Designing a minibinder against the sulfurtransferase subunit TusB

The surface that the binder covered on TusB, a sulfurtransferase complex subunit from a Halieaceae bacterium, consisted of a largely hydrophobic helix face bordered by charged residues, the C-terminal strand, and nearby loops. The 87-residue binder laid its second and third helices against that face and paired its own strand with the target's. All structures and outcomes here were computed, and none came from an experiment.

Target: MILHLLHNPALYRDCAALLTEHDTLLLLDDATDDTFIRSLTHLPCAVKVLDSADSRTKGQPLEPQRITVDEWVRLVIAHRHSMTWG

Starting binder: SKSPYEKAIELLKKKAKELAEYLKKNNPKDAEEVIEIIIDIVKEILKEVGSAKVVTIALQALVSIFYNYFEGDEDDEDYYFINPPAN

Predicted complex (target, then binder):
Amino acid sequence: MILHLLHNPALYRDCAALLTEHDTLLLLDDATDDTFIRSLTHLPCAVKVLDSADSRTKGQPLEPQRITVDEWVRLVIAHRHSMTWG
Amino acid sequence: SKSPYEKAIELLKKKAKELAEYLKKNNPKDAEEVIEIIIDIVKEILKEVGSAKVVTIALQALVSIFYNYFEGDEDDEDYYFINPPAN
């Protein structure tokens, strides 16, 4: 069970190749871009997005779960292993 | 003057030391108490840099301190962060 922290959309292809149904993908920094998020399909695991002050996706249905800094800290603590991309 | 990233690294070093000293001195048994302290530190660092990249490094360091304190005597319970090769 690995938490994947994706900061750079350019690394998404490599990250996605390692995802399993037991993992979680967290999108941060440049990977929180709405166009990038909309391009994500058919992932085997939960996808979460760190909510920034400038998030433009408020109120949209079917978007990945937006999480706060509090939830981010707890998510990292809940996983024994994490992998940082970018 | 120092960059926001240099300020954040200095703040991380200070806060990580303070967290380690707090754990040794107070010996808290409630993981939730320590998690809340870590959350406060992370929010403070994020204020300085406004970017999750440096904050992720900070969070990994703080979480390592957390696990070493609460689970450091468990076999095969080592927590680690994997950084793939840069492209």
């Amino acid at each position: 069970m690995i938490l994947h922290l994706l900061h750079n959309p350019a690394l998404y292809r490599d990250c996605a190749a390692l995802l399993t149904e037991h993992d979680t993908l967290l999108l941060l920094d440049d990977a929180t871009d709405d166009t990038f998020i909309r391009s994500l399909t058919h992932l085997p695991c939960a996808v979460k997005v760190l909510d920034s002050a400038d998030s433009r996706t408020k109120g949209q249905p079917l978007e990945p779960q937006r999480i706060t800094v509090d939830e981010w800290v707890r998510l990292v603590i809940a996983h024994r292993h994490s992998m940082t991309w970018g | 003057s120092k960059s926001p990233y240099e300020k954040a690294i200095e703040l991380l070093k200070k806060k990580a030391k303070e967290l380690a000293e707090y754990l040794k001195k107070n010996n808290p048994k409630d993981a939730e108490e320590v998690i809340e302290i870590i959350i406060d530190i992370v929010k403070e660092i994020l204020k300085e840099v406004g970017s999750a990249k440096v904050v992720t490094i900070a969070l990994q360091a703080l979480v390592s301190i957390f696990y070493n304190y609460f689970e450091g005597d468990e076999d095969d319970e080592d927590y680690y962060f994997i950084n793939p090769p840069a492209n």

Each mutant was made from the baseline, the best design up to that point, and compared with it. Mutations always refer to the binder.

1. K43V/V55A was predicted to be harmless. In helix 2, V43 still touched target V69 but lacked lysine's salt bridge to target D70. In helix 3, the smaller A55 still met target W72, which binder V42 and T56 now also reached. The salt bridge appeared dispensable, and the baseline stayed.

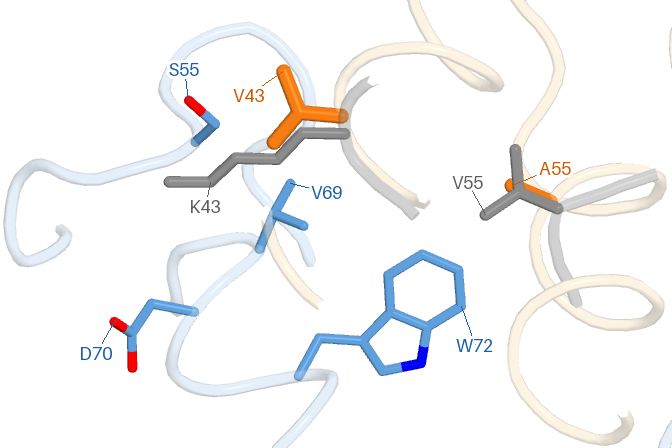
K43V/V55A near target V69, D70 and W72, with old side chains gray, new ones orange and target residues blue. Only one of the repeated predictions is pictured each time, with dashes for its possible hydrogen bonds; a bond that most other predictions lack is treated as absent in the text.

2. With T56Q/N87Q, predicted binding was about the same. In helix 3, the longer Q56 traded threonine's hydrogen bond to target H7 for one to target W72, while resting against target L5 and H7. One polar contact may have compensated for the other. Terminal residue 87 had hardly touched the target to begin with. Neither mutation was kept.

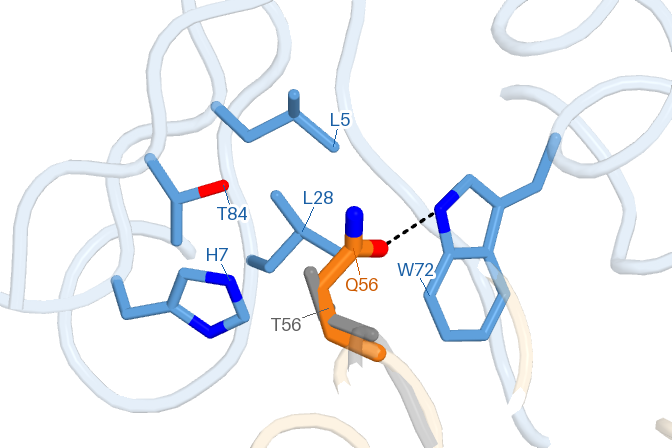
T56Q among target L5, H7, W72 and T84.

3. I39V/I82V was predicted to make little difference. V39 in helix 2 still lay against target D70 and V73, and V82 in the strand kept its backbone hydrogen bonds to target S82 and T84. Binder K43 lost its salt bridge. Both sites apparently tolerated one carbon less, but the baseline was unchanged.

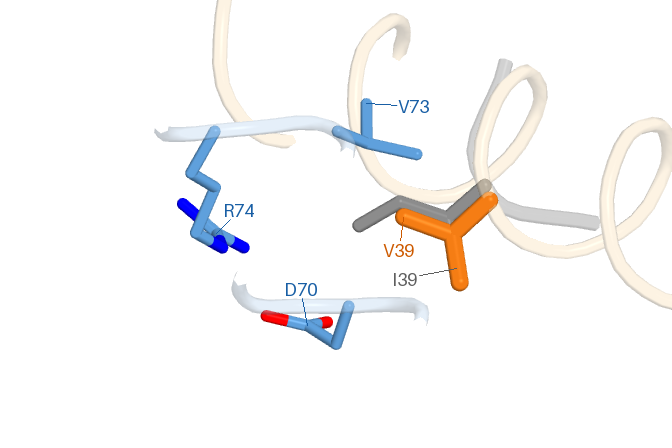
I39V beside target D70, V73 and R74.

4. Y80T/P84I was predicted to improve binding. Both mutations lay in the strand. T80 added hydrogen bonds to target H81 and the backbone of target R80, while I84 kept proline's contacts with target M83 and W85 and gained backbone bonds to target T84 and G86. Proline has no amide hydrogen to donate, and threonine and isoleucine both suit strands, so longer strand pairing was a plausible cause. Both mutations entered the baseline.

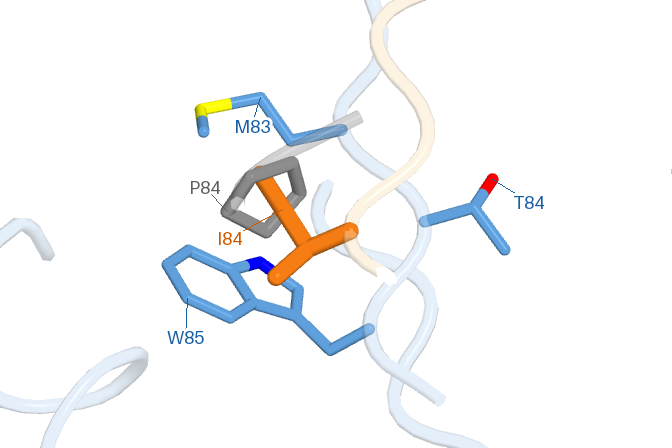
P84I alongside target M83, T84 and W85.

5. Predicted binding was far weaker for E32R/I39Y/K43F/Y67N. R32 lost glutamate's salt bridge to target R74, Y39 no longer reached target V73, and F43 kept only the contact with target V69. In helix 3, N67 gave up tyrosine's packing against target I77 and R80 and its hydrogen bond to the I77 backbone. The losses were too widespread to blame on one mutation, and the mutant was dropped.

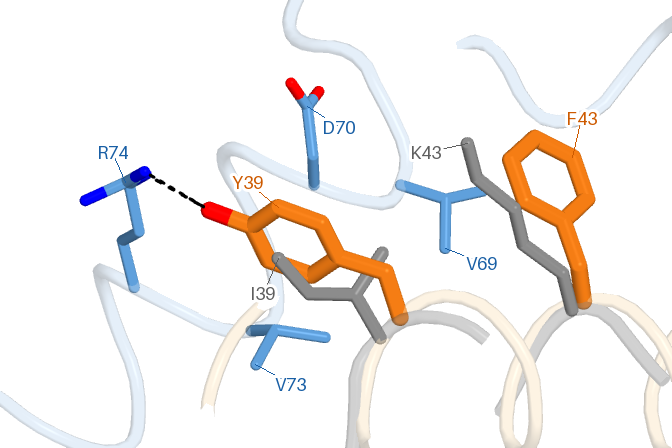
I39Y/K43F facing target V69, D70, V73 and R74.

6. K43M/L59F/Q60K/T80I was predicted to be very harmful and was discarded. M43 lost the salt bridge to target D70, K60 the hydrogen bond to target T84, and I80 its hydrogen bonds to target H81. In helix 3, F59 met the same target residues as leucine (W72, V73 and V76), but binder V63 lost target I77. The ring may have crowded this hydrophobic center, although the polar losses could also have mattered.

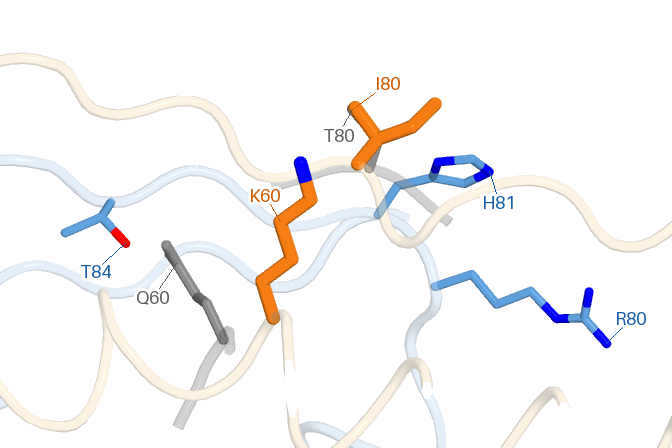
T80I/Q60K near target R80, H81 and T84.

7. Y79R/I82V left predicted binding essentially unchanged. In the loop before the strand, R79 gained a hydrogen bond to the backbone of target H79 but put positive charge near target R80, effects that may have cancelled. V82 preserved the strand pairing. The baseline stood.

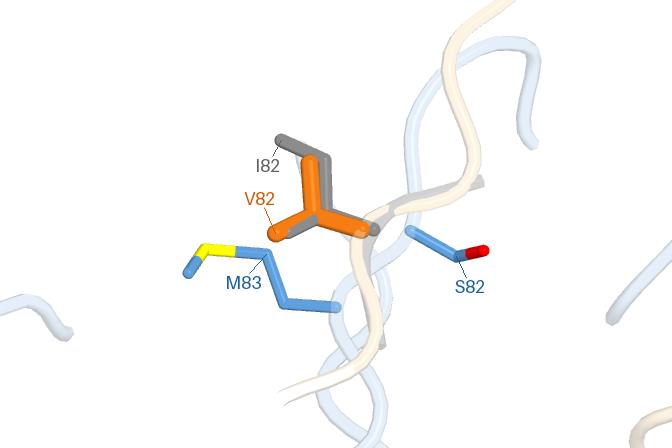
I82V opposite target S82 and M83.

8. D78E/I84A was predicted to diminish binding. Loop residue 78 only grazed target R80 and H81 in either form. A84 still touched target W85 but lost target M83 and the backbone bond to target G86. A methyl group was probably too small to hold the strand's end, though D78E could have contributed. Neither was retained.

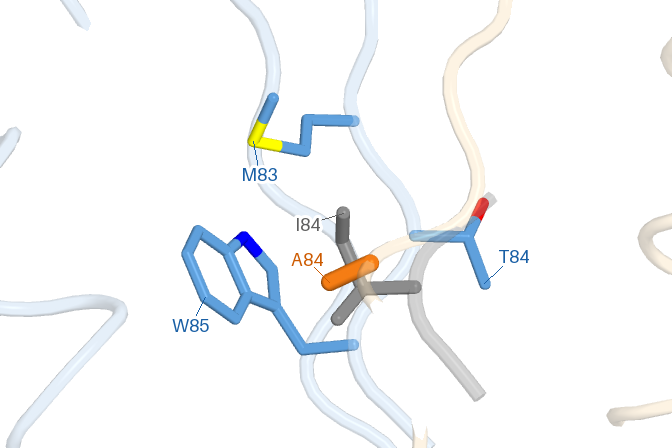
I84A next to target M83, T84 and W85.

9. Predicted binding was stronger with I39V/K43Y/A52L/A86S. At the start of helix 3, alanine had touched target L28 and bonded through its backbone to target D29; leucine instead packed against target D29, L50, S52 and W72. In the tail, S86 exchanged contact with target G86 for a hydrogen bond to target N8. V39 kept its partners, and Y43 retained target V69 without the salt bridge. Broader packing by L52 and the serine hydroxyl were plausible, unseparated causes. All four mutations joined the baseline.

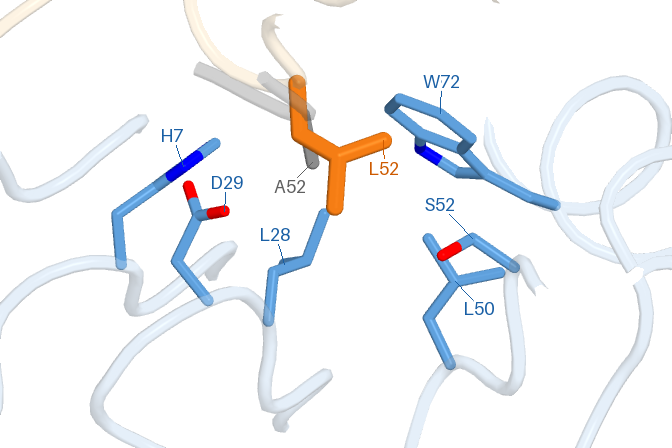
A52L among target D29, L50, S52 and W72.

10. K53R/E71F/D78R/F81W was predicted to be neutral. R53 gained a salt bridge to target D29, and in the strand W81 packed against target L5, V76 and S82 and hydrogen-bonded to target T84. However, F71 lost a salt bridge and R78 a backbone hydrogen bond, both to target R80. Gains and losses may have balanced, and nothing was carried forward.

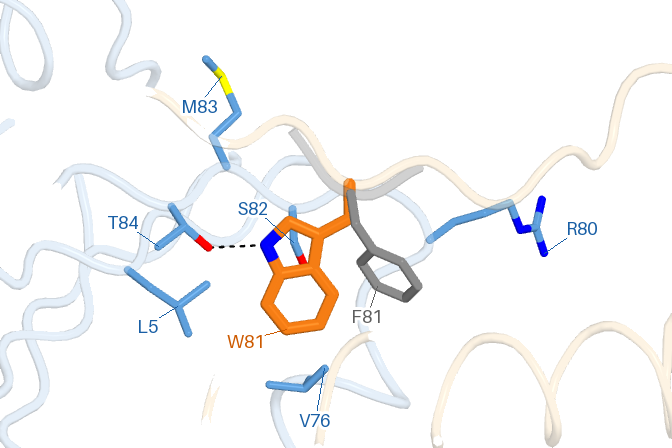
F81W near target L5, V76, S82 and T84.

11. E36Q/T56F/D78E/N83T was predicted to impair binding. F56 reached target L5, W72 and V76 but lost the hydrogen bond to target H7. E78 lost the backbone bond to target R80, and T83 touched target T84 without asparagine's hydrogen bond. Residue 36 remained marginal. Extra hydrophobic contact apparently did not repay the polar losses, so the baseline remained.

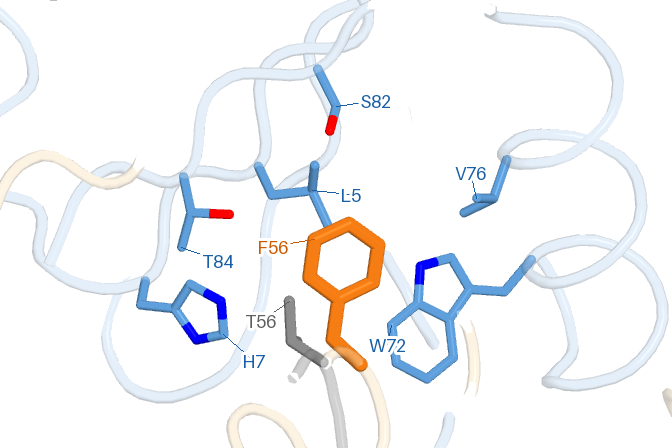
T56F among target L5, H7, W72 and V76.

12. Y79R/I82V, repeated on the newer baseline, was again predicted to be harmless. R79 bonded to the backbone of target I77 and H79, perhaps offsetting hydrogen bonds lost by binder D78 and T80. V82 behaved like isoleucine. The pair was not adopted.

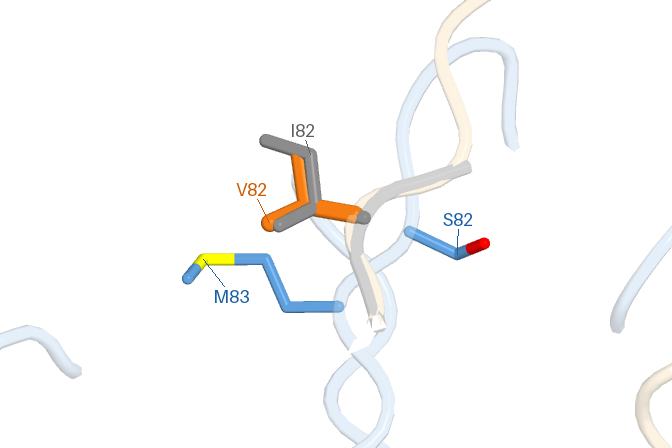
I82V beside target S82 and M83.

13. For L46F/I82L, predicted binding scarcely moved. Residue 46 in helix 2 stayed at the fringe near target S52. L82 kept the backbone bonds to target S82 and T84 and the contact with target M83, suggesting that the exact aliphatic shape mattered little here. The baseline was retained.

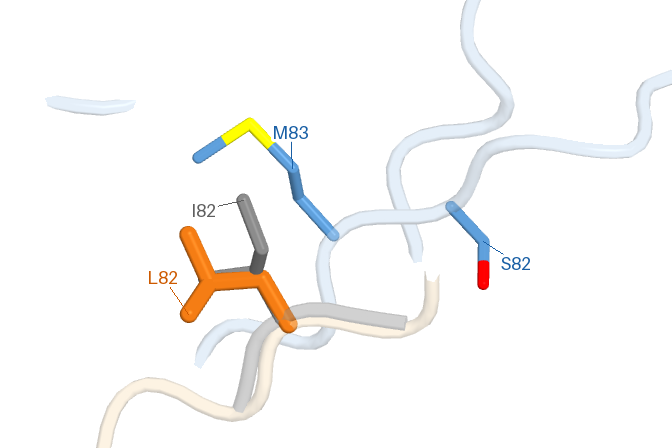
I82L across from target S82 and M83.

14. V39N/L59Y was predicted to impair binding severely. N39 added a hydrogen bond to target D70, and Y59 added one to target W72 while losing target V73. Polar groups beside this hydrophobic patch probably cost more in shed water than the bonds returned. As with phenylalanine, a ring at 59 may also have been too bulky. Both were rejected.

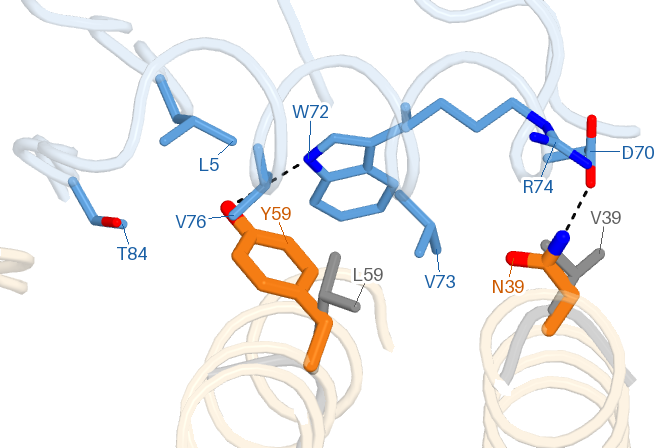
L59Y/V39N against target D70, W72, V73 and V76.

15. L52W/I84V was predicted to be harmful and was set aside. W52 touched the same target residues as leucine, and V84 kept target W85 and the backbone pairing. The contacts therefore did not explain the decline, although a poorer fit in size at either site was possible.

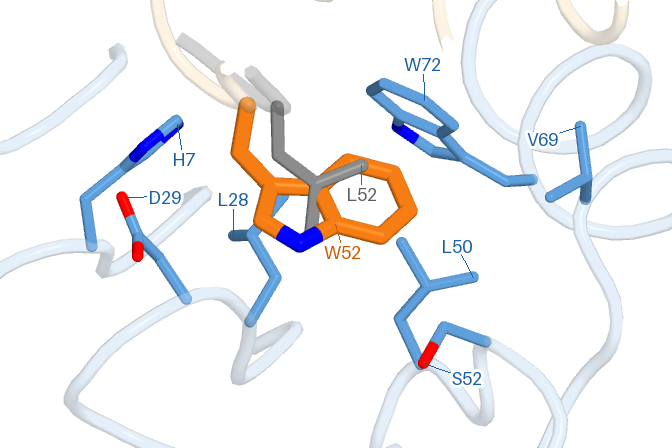
L52W surrounded by target D29, L50, S52 and W72.

16. Predicted binding was much weaker with T56I/Q60Y/D78E/I84Y, which was not kept. I56 packed against target L5 and W72 but lost the hydrogen bond to target H7, Y60 gained contact with target S82, and E78 lost its bond to target R80. Y84 reached target L11 and hydrogen-bonded to target D14 at the expense of backbone pairing with target G86. The new contacts seemingly could not replace the old ones.

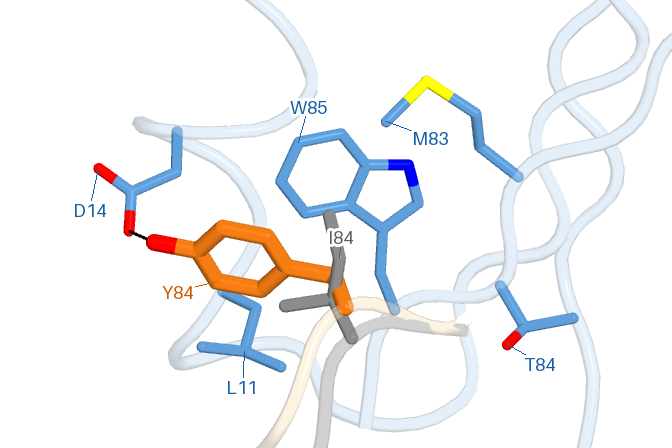
I84Y near target L11, D14, T84 and W85.

The best design was mutant 9, which carried I39V/K43Y/A52L/Y80T/P84I/A86S relative to the start. Its predicted binding was far stronger than that of the starting binder, and its interface was modelled with confidence.

Final binder: SKSPYEKAIELLKKKAKELAEYLKKNNPKDAEEVIEIIVDIVYEILKEVGSLKVVTIALQALVSIFYNYFEGDEDDEDYTFINIPSN

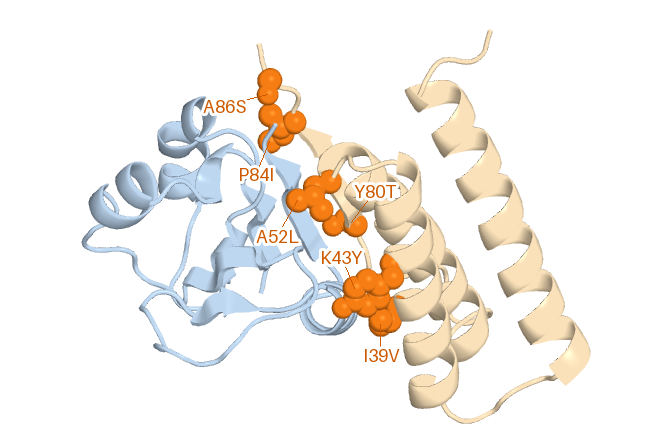
The final complex, with the target pale blue, the binder pale orange and side chains that differ from the start as orange spheres.

Since mutations came in groups, the preferences at single positions remained inferences. On the target helix, the predictions favored moderate aliphatic side chains: valine or isoleucine at binder 39 against target V73, and leucine at binder 52 and 59 around target W72. Binder Y67 covered target I77 and E32 paired with target R74, whereas the salt bridge from binder 43 was expendable. Binder 56 seemed to need a polar side chain able to bond to target H7 or W72.

Along the target's terminal strand, the predictions favored extended backbone pairing, with threonine at binder 80 bonding to target H81, isoleucine, valine or leucine at 82, and isoleucine at 84 against target W85. Serine at binder 86 offered a further bond to target N8. The choices to avoid were those found in mutants with weaker predicted binding: aromatic rings at binder 52 or 59, asparagine or tyrosine at 39, hydrophobic residues at 56, asparagine at 67, glutamate at 78, and proline, alanine, valine or tyrosine at 84.